# Fitting an antibody to an ANTAR domain

The target is an ANTAR domain-containing protein from Streptomyces, possibly just one domain of it. The site is mostly helical, with a hydrophobic patch beside a stretch rich in positively charged side chains. The binder is an antibody Fv, numbered sequentially along each chain. Every structure and binding effect here is a computed, presumably reasonable guess, and none has been measured.

Target sequence: MRAGEVAWGDDLLDPAVVELRAEIARLRRGLSDRAVIDQALGMMMALVPCPHEQAGDLLMDVARRCGLSRREVAVALVATSEGSPFPEHLDHALRGALRRLHKAEGKS

Starting binder: VH: QVQLQQSGAELVRPGTSVKISCKASGYTFMFQLIGWVKQRPGHGLEWIGDILLFSGSTNYNEKFKGKATLTADTSSSTAYMQLSSLTSEDSAVYFCATGHLFTDYWGQGTTLTVSS VL: DIQMTQSSSSFSVSLGDRTTITCKASEDVKGSVAWFQQKPGNAPRLLISGAKNLQTGVPSRFSGSGSGKDYTLSITSLQTEDVATYYCQQTQSPNDTFGGGTKLEIK

Predicted starting complex, target first:
């Protein structure tokens, strides 16, 4: 029995409760990651502008070019709405991604 | 409807500078490139460079580094090109256009005449 | 940088005929070619992107083809409004380059 356990007593030592808490933490992290990615996609959809699928392509293109996850790029994009500067290497990649996107838009 | 409106024709002396404007209206392209193109008779179209309105970041044709300086005012959706140390070789029509491929939106052109 | 060469600077072609305008790249541009039409006193107009993709509002008598280094703009059933200069542009490299232009005249 572990000292320092809270009001729930032995349920914090229960293997099933420990596993449930780990699962809750994983799910919360996944929701947070998806939220910031959705915010970045919304920014691109409004400010390029472009459809949702093209916004996804832009985000992936920047991420791949920089060797970053989509989440990391999304965090940097969303931070600009709060006044943070956009990192130069991401800006360079975004310029390239925008050029490639416009080539694809010529297909109609 | 998106329109790019450029500033008017300029007649200037060699050795001076000029600043040409390109105002976007009808829609804001914060995540778009504004490109600049030079056209002289007998020389066709030359890409000068572009600017991303969102960040003000620029990319230049190496031929125009030191000649052209691209800036933007994001609050007014206006891009600027300054041409310095003007010579007769700079006499041309200058266009702005949205995006790298100059897709749907071109300015009307600005005629620059450099004469002594 | 990639150079784009349009070998003919001008043609005269009869109304209603077919014509082709060619453009050769100094290296493989992998279909990243655009075609523009420019009439005197006007800005260029995008006709074709990605070598083959006709832009909205461009008449179907215009078409593009090619691969590698060799690209062609074709105009069938030429009309009087097609009198213009035509430019190709490569977009494979970050620094765009244009061909020298081909002026099309009718007669």
């Amino acid at each position: 029995m572990r000292a320092g356990e809270v009001a729930w007593g032995d349920d914090l030592l229960d293997p099933a409760v420990v596993e449930l808490r780990a699962e809750i933490a994983r799910l919360r992290r996944g929701l947070s990651d998806r939220a910031v990615i959705d915010q970045a996609l919304g920014m691109m959809m409004a400010l390029v502008p472009c459809p949702h699928e093209q916004a996804g392509d832009l985000l992936m293109d920047v991420a791949r070019r920089c060797g970053l996850s989509r989440r990391e790029v999304a965090v940097a994009l969303v931070a600009t709405s709060e006044g943070s500067p956009f990192p130069e290497h991401l800006d360079h990649a975004l310029r390239g991604a925008l050029r490639r996107l416009h080539k694809a838009e010529g297909k109609s | 409807q998106v329109q790019l409106q450029q500033s008017g024709a300029e007649l200037v002396r060699p050795g001076t500078s000029v600043k040409i404007s390109c105002k976007a209206s009808g829609y804001t392209f914060m995540f778009q490139l504004i490109g600049w193109v030079k056209q002289r008779p007998g020389h066709g179209l030359e890409w000068i460079g572009d600017i991303l309105l969102f960040s003000g970041s620029t990319n230049y044709n190496e031929k125009f580094k030191g000649k052209a300086t691209l800036t933007a005012d994001t609050s007014s959706s206006t891009a600027y090109m300054q041409l310095s140390s003007l010579t007769s070789e700079d006499s041309a029509v200058y266009f702005c256009a949205t995006g790298h491929l100059f897709t749907d939106y071109w300015g009307q052109g600005t005629t620059l005449t450099v004469s002594s | 940088d990639i150079q784009m060469t349009q070998s003919s600077s001008s043609f005269s072609v009869s109304l209603g005929d077919r014509t082709t305008i060619t453009c050769k790249a100094s290296e493989d541009v992998k279909g990243s070619v655009a075609w523009f039409q420019q009439k005197p006193g006007n800005a260029p107009r995008l006709l074709i992107s990605g070598a083959k993709n006709l832009q909205t509002g461009v008449p179907s008598r215009f078409s593009g083809s090619g691969s590698g280094k060799d690209y062609t703009l074709s105009i069938t059933s030429l009309q009087t409004e097609d009198v213009a200069t035509y430019y190709c542009q490569q977009t494979q490299s970050p620094n765009d380059t244009f061909g020298g232009g081909t002026k099309l005249e009718i007669k």

Each step is compared with the baseline, the best design so far.

## CDR-H1 and CDR-H2

Q: What happens to affinity when heavy-chain M30Y/D50V is introduced?

A: Predicted affinity falls sharply, and the model cannot place the binder reliably. In the baseline, M30 lies against target L47, and D50 forms salt bridges with target R95 and R99. Valine cannot pair with these charges, a plausible cause, though the bulkier Y30 may share the blame.

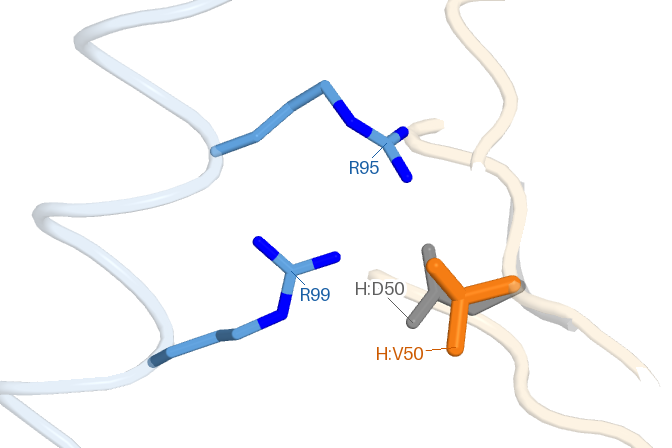
Heavy-chain D50V, overlaid on the earlier pose near target R95 and R99, with the old side chain gray, the new orange and target residues blue. These views use one predicted model apiece and draw its polar contacts as dashes; the text counts only contacts that most of the models share.

Q: Would ordering heavy-chain L52F give me a better binder?

A: Yes, a much better one is predicted, and it becomes the baseline. Leucine reaches only target R95, whereas phenylalanine also touches D91, L94 and L98. The broad ring probably covers more of this helix's hydrophobic face.

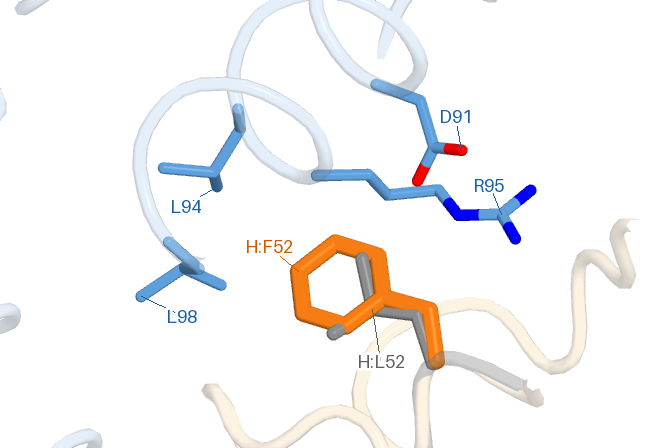
Heavy-chain L52F with target D91, L94, R95 and L98.

Q: Is the heavy-chain F29M/F52R variant worth pursuing?

A: No, it is expected to bind far worse, with no dependable pose. F29 normally rests on target V48 and P49. Arginine at 52 would bring positive charge beside target R95 and two leucines, a likely mismatch, but the mutations are not separated.

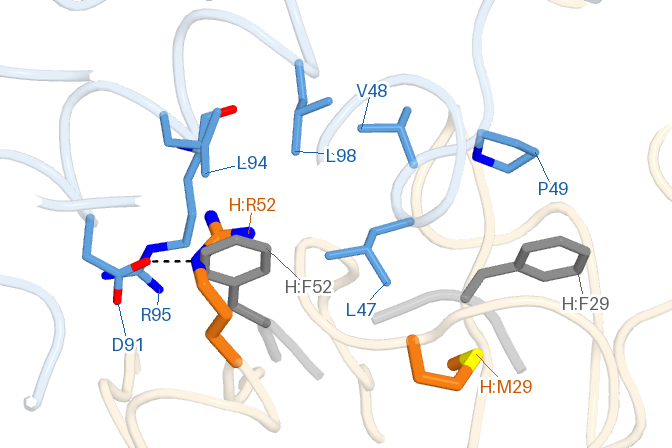
Heavy-chain F29M/F52R with target V48, P49, L94, R95 and L98.

Q: After heavy-chain F29W/T58D, does the binder attach better?

A: No, it attaches less well in the model. W29 gives up phenylalanine's packing on target V48 and P49 and only grazes L47 and V48, although heavy-chain T28 now meets L47. Position 58 keeps its backbone hydrogen bond to target R95, so an oversized tryptophan is the likelier explanation.

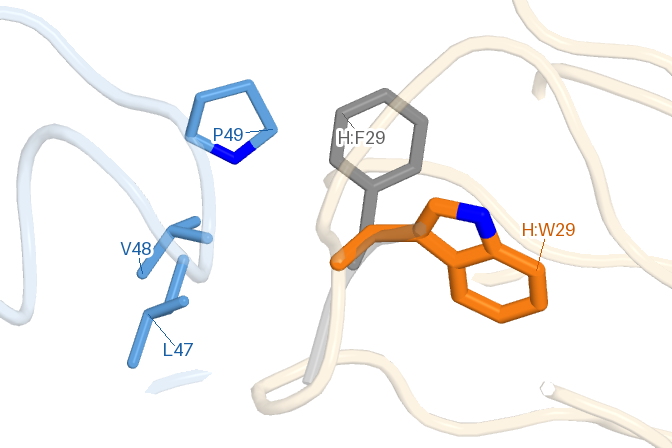
Heavy-chain F29W with target L47, V48 and P49.

## Hydrophobic contacts across the heavy-chain loops

Q: How does heavy-chain F52A/L101V change affinity?

A: It probably lowers it greatly, and no convincing complex emerges. Alanine removes the ring at 52, while valine shortens a side chain that leans on target R99 and H102. Both losses of packing may contribute.

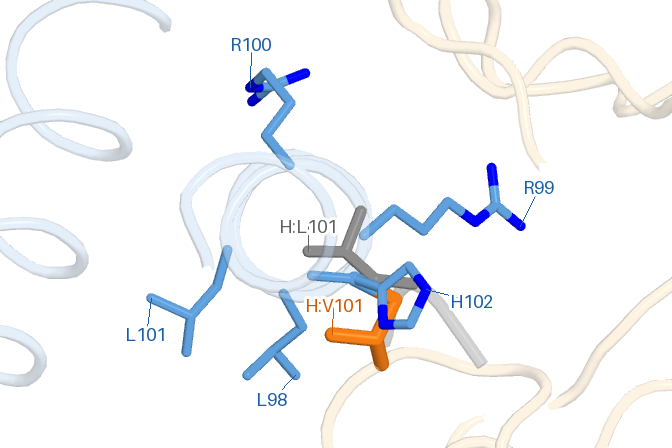
Heavy-chain L101V with target R99 and H102.

Q: Heavy-chain F31H/L101N: keep or toss?

A: Toss; predicted binding worsens greatly and the pose becomes uncertain. F31 nestles among target M44, L47, V48, L77 and L94, where polar histidine seems ill suited. Asparagine also makes position 101 polar, so neither mutation can be singled out.

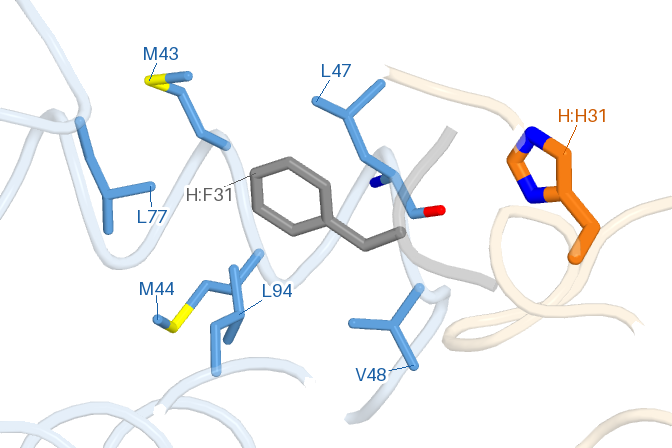
Heavy-chain F31H, overlaid on the earlier pose near target M44, L47, V48, L77 and L94.

## CDR-L2 and CDR-H2

Q: What happens to affinity with light-chain L54F/Q55P?

A: Predicted affinity holds about steady, and the baseline stays. Position 54 has no lasting target contact either way, and proline loses only Q55's faint touch on target H102. Little seems to be at stake here.

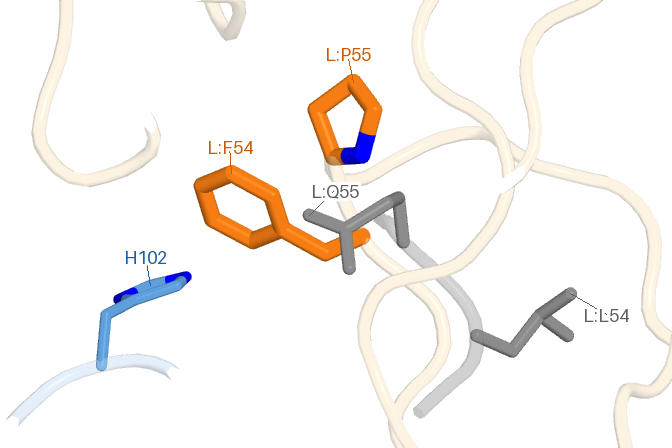
Light-chain L54F/Q55P near target H102, with the old binder overlaid on the new pose.

Q: Would ordering heavy-chain F52L with light-chain N53F give me a better binder?

A: No, a much worse one is predicted. Light-chain F53 keeps the contact with target G106 and adds K107, but heavy-chain L52 merely brushes the four residues the ring covers. This agrees with the earlier, isolated comparison of leucine and phenylalanine.

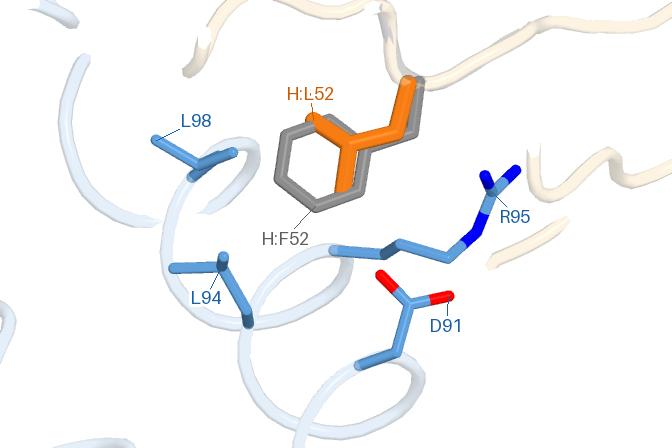
Heavy-chain F52L with target D91, L94, R95 and L98.

## Around the heavy-chain loops

Q: Is the heavy-chain S55V/D104N variant worth pursuing?

A: No, it is expected to bind worse. Valine trades serine's hydrogen bond to target D91 for packing on F86, and heavy-chain F52 loses touch with D91 too. Position 104 makes no stable target contact in either form, so the missing hydroxyl is the main suspect.

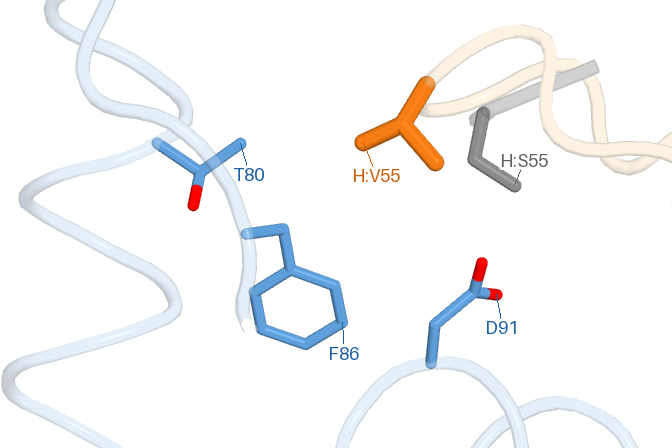
Heavy-chain S55V with target T80, F86 and D91.

Q: After heavy-chain L101F, does the binder attach better?

A: No, the model has it attaching about as before, so leucine stays. The ring still lies against target R99 but loses H102. Extra bulk seems tolerated without being useful.

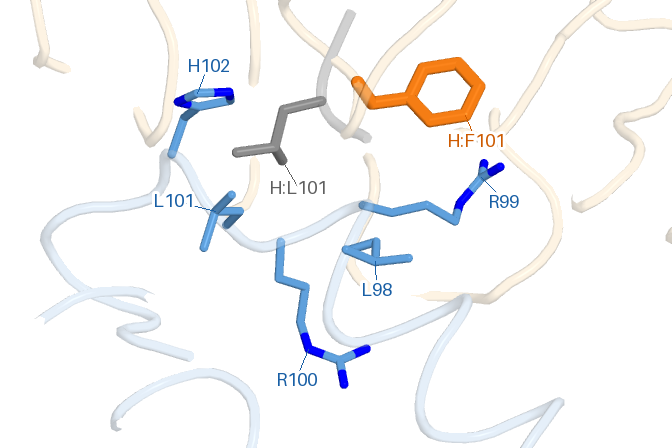
Heavy-chain L101F with target R99 and H102.

Q: How does heavy-chain L33R change affinity?

A: It probably lowers it sharply, leaving no trustworthy pose. L33 sits against target R95 and R99, whose long side chains offer a leucine some nonpolar surface. Another arginine would likely crowd and repel them.

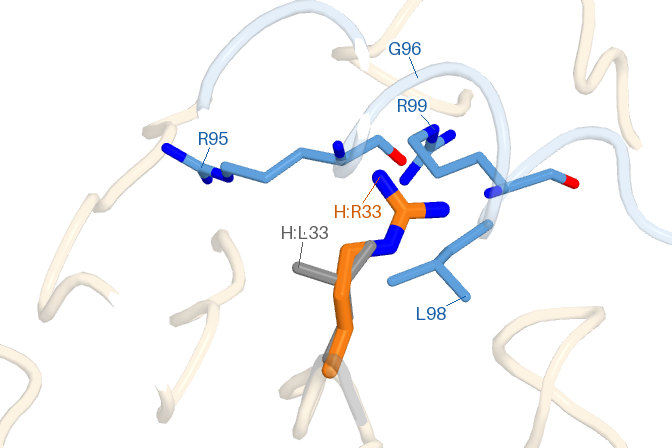
Heavy-chain L33R, overlaid on the earlier pose near target R95 and R99.

Q: Heavy-chain F31I: keep or toss?

A: Either, since predicted binding is about unchanged; the baseline retains F31. Isoleucine preserves packing on target M44, L47 and V48 and the backbone hydrogen bond to L47, but no longer reaches L77 or L94. Heavy-chain F54 picks up target L77, while heavy-chain F29 lets go of target V48. Hydrophobicity may matter more here than a ring.

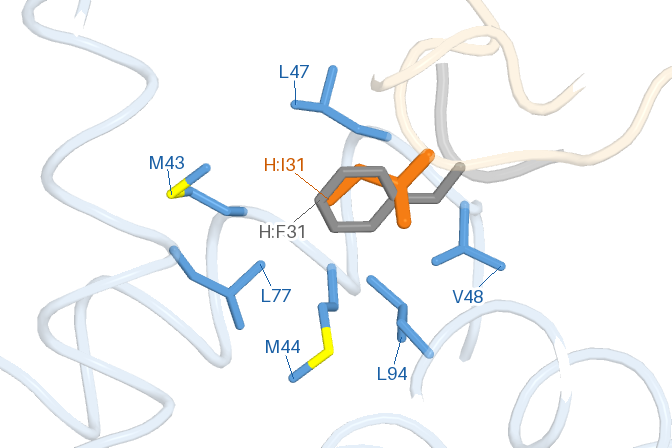
Heavy-chain F31I with target M44, L47, V48, L77 and L94.

Q: What happens to affinity when heavy-chain G99N is introduced?

A: Predicted affinity stays roughly level, and glycine remains. It has no regular target contact, and asparagine only skims target H102, apparently too lightly to matter.

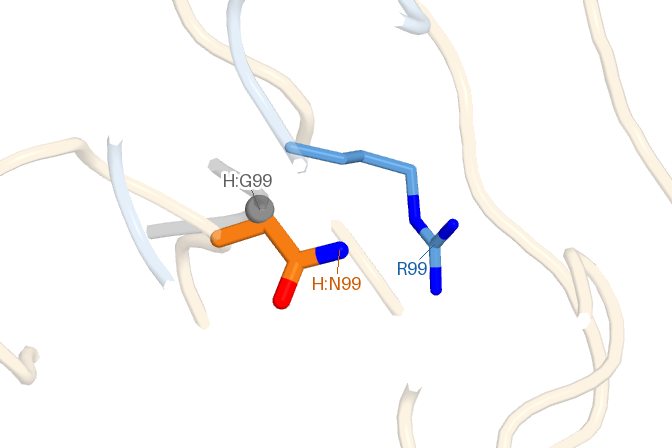
Heavy-chain G99N with target R99.

## CDR-L3, CDR-H3 and CDR-H2

Q: Would ordering light-chain T91F/Q92Y give me a better binder?

A: Yes, a better one is predicted, and both mutations join the baseline. Neither original residue holds a target contact. F91 now packs against target K103, plausibly along the lysine's hydrocarbon stem, while Y92 still makes none. That points toward F91, although it is not tested alone.

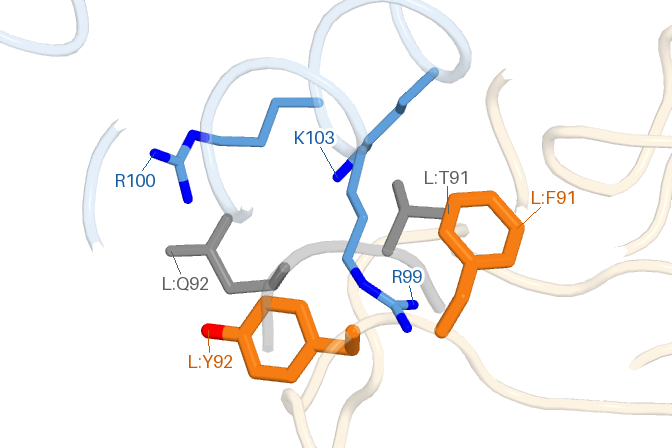
Light-chain T91F/Q92Y with target R99, R100 and K103.

Q: Is heavy-chain F102G with light-chain P94D worth pursuing?

A: Yes, it is expected to bind better, and this pair is carried forward. Both old residues hardly reach target R99. Light-chain D94 now forms salt bridges with target R65 and R99 and a hydrogen bond with H92.

Heavy-chain G102 makes a backbone-to-backbone hydrogen bond with target H102. Nearby, heavy-chain H100 bonds to the backbone of target P49, and heavy-chain L101 packs on target C50 and bonds through its backbone to target H102. Removing the ring may let CDR-H3 settle closer while aspartate supplies a complementary charge, but their shares are unknown.

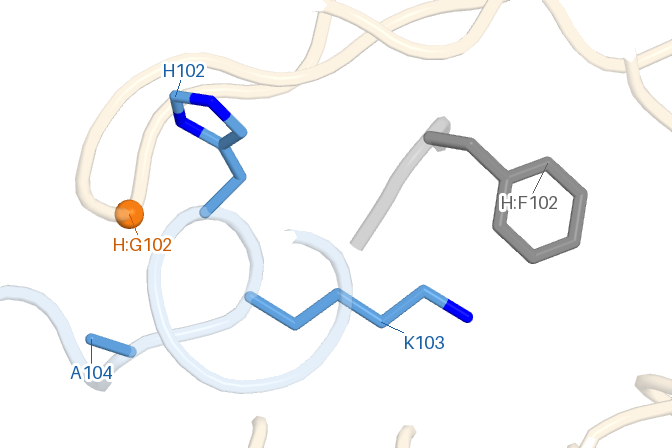
Heavy-chain F102G near target H102, K103 and A104, with the old binder overlaid on the new pose.

Q: After heavy-chain F52L/S55R, does the binder attach better?

A: No, it attaches far less well in the model, and the baseline stands. L52 retains target L94 and L98 but loses D91 and R95. R55 packs on target F86 and D91 and bonds to the F86 backbone, yet serine's hydrogen bond to D91 is gone, as is heavy-chain T58's backbone bond to target R95. The new contacts apparently cannot make up for these losses.

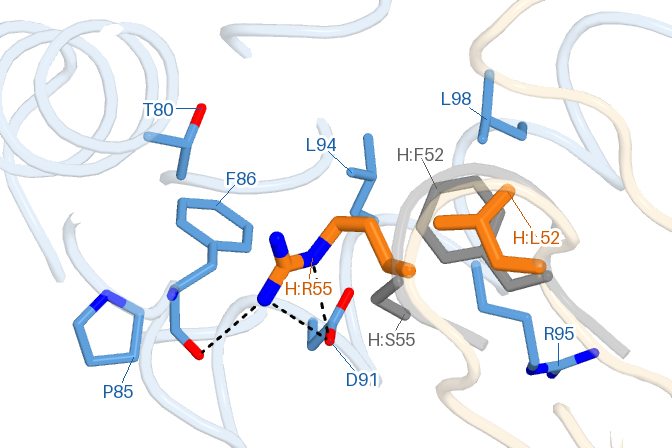
Heavy-chain F52L/S55R with target F86, D91, L94, R95 and L98.

## What this target wants

The best design carries heavy-chain L52F/F102G and light-chain T91F/Q92Y/P94D. It is predicted to bind far better than the starting antibody, with a confidently modelled interface.

Final binder: VH: QVQLQQSGAELVRPGTSVKISCKASGYTFMFQLIGWVKQRPGHGLEWIGDIFLFSGSTNYNEKFKGKATLTADTSSSTAYMQLSSLTSEDSAVYFCATGHLGTDYWGQGTTLTVSS VL: DIQMTQSSSSFSVSLGDRTTITCKASEDVKGSVAWFQQKPGNAPRLLISGAKNLQTGVPSRFSGSGSGKDYTLSITSLQTEDVATYYCQQFYSDNDTFGGGTKLEIK

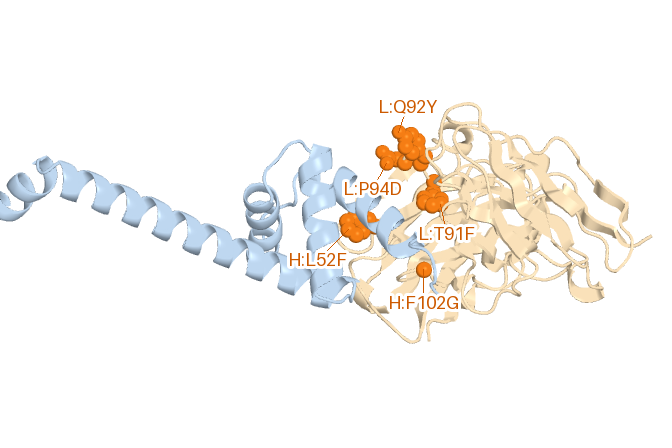
The whole final complex, with the target pale blue, the binder pale orange and side chains that differ from the start as orange spheres.

The predictions favor hydrophobic cover from the heavy chain. The clearest case is phenylalanine at 52, against target D91, L94, R95 and L98. Heavy-chain F29 and either phenylalanine or isoleucine at 31 suit the patch around target V48, and position 101 accepts leucine or phenylalanine.

Around that core, the predictions favor acidic partners for the target's arginines: heavy-chain D50 for R95, and light-chain D94 for R65 and R99. They also support a small hydrogen-bonding residue at heavy-chain 55 for target D91, an aromatic at light-chain 91 against target K103, and glycine at heavy-chain 102, whose backbone meets target H102. These preferences rest on paired mutations and are less certain.

The predictions argue against arginine at heavy-chain 33, beside the target's own arginines, and against shrinking the ring at heavy-chain 52. More tentatively, they discourage positive charge at that position, polar residues on the hydrophobic patch, and giving up the heavy-chain contacts of D50 and S55.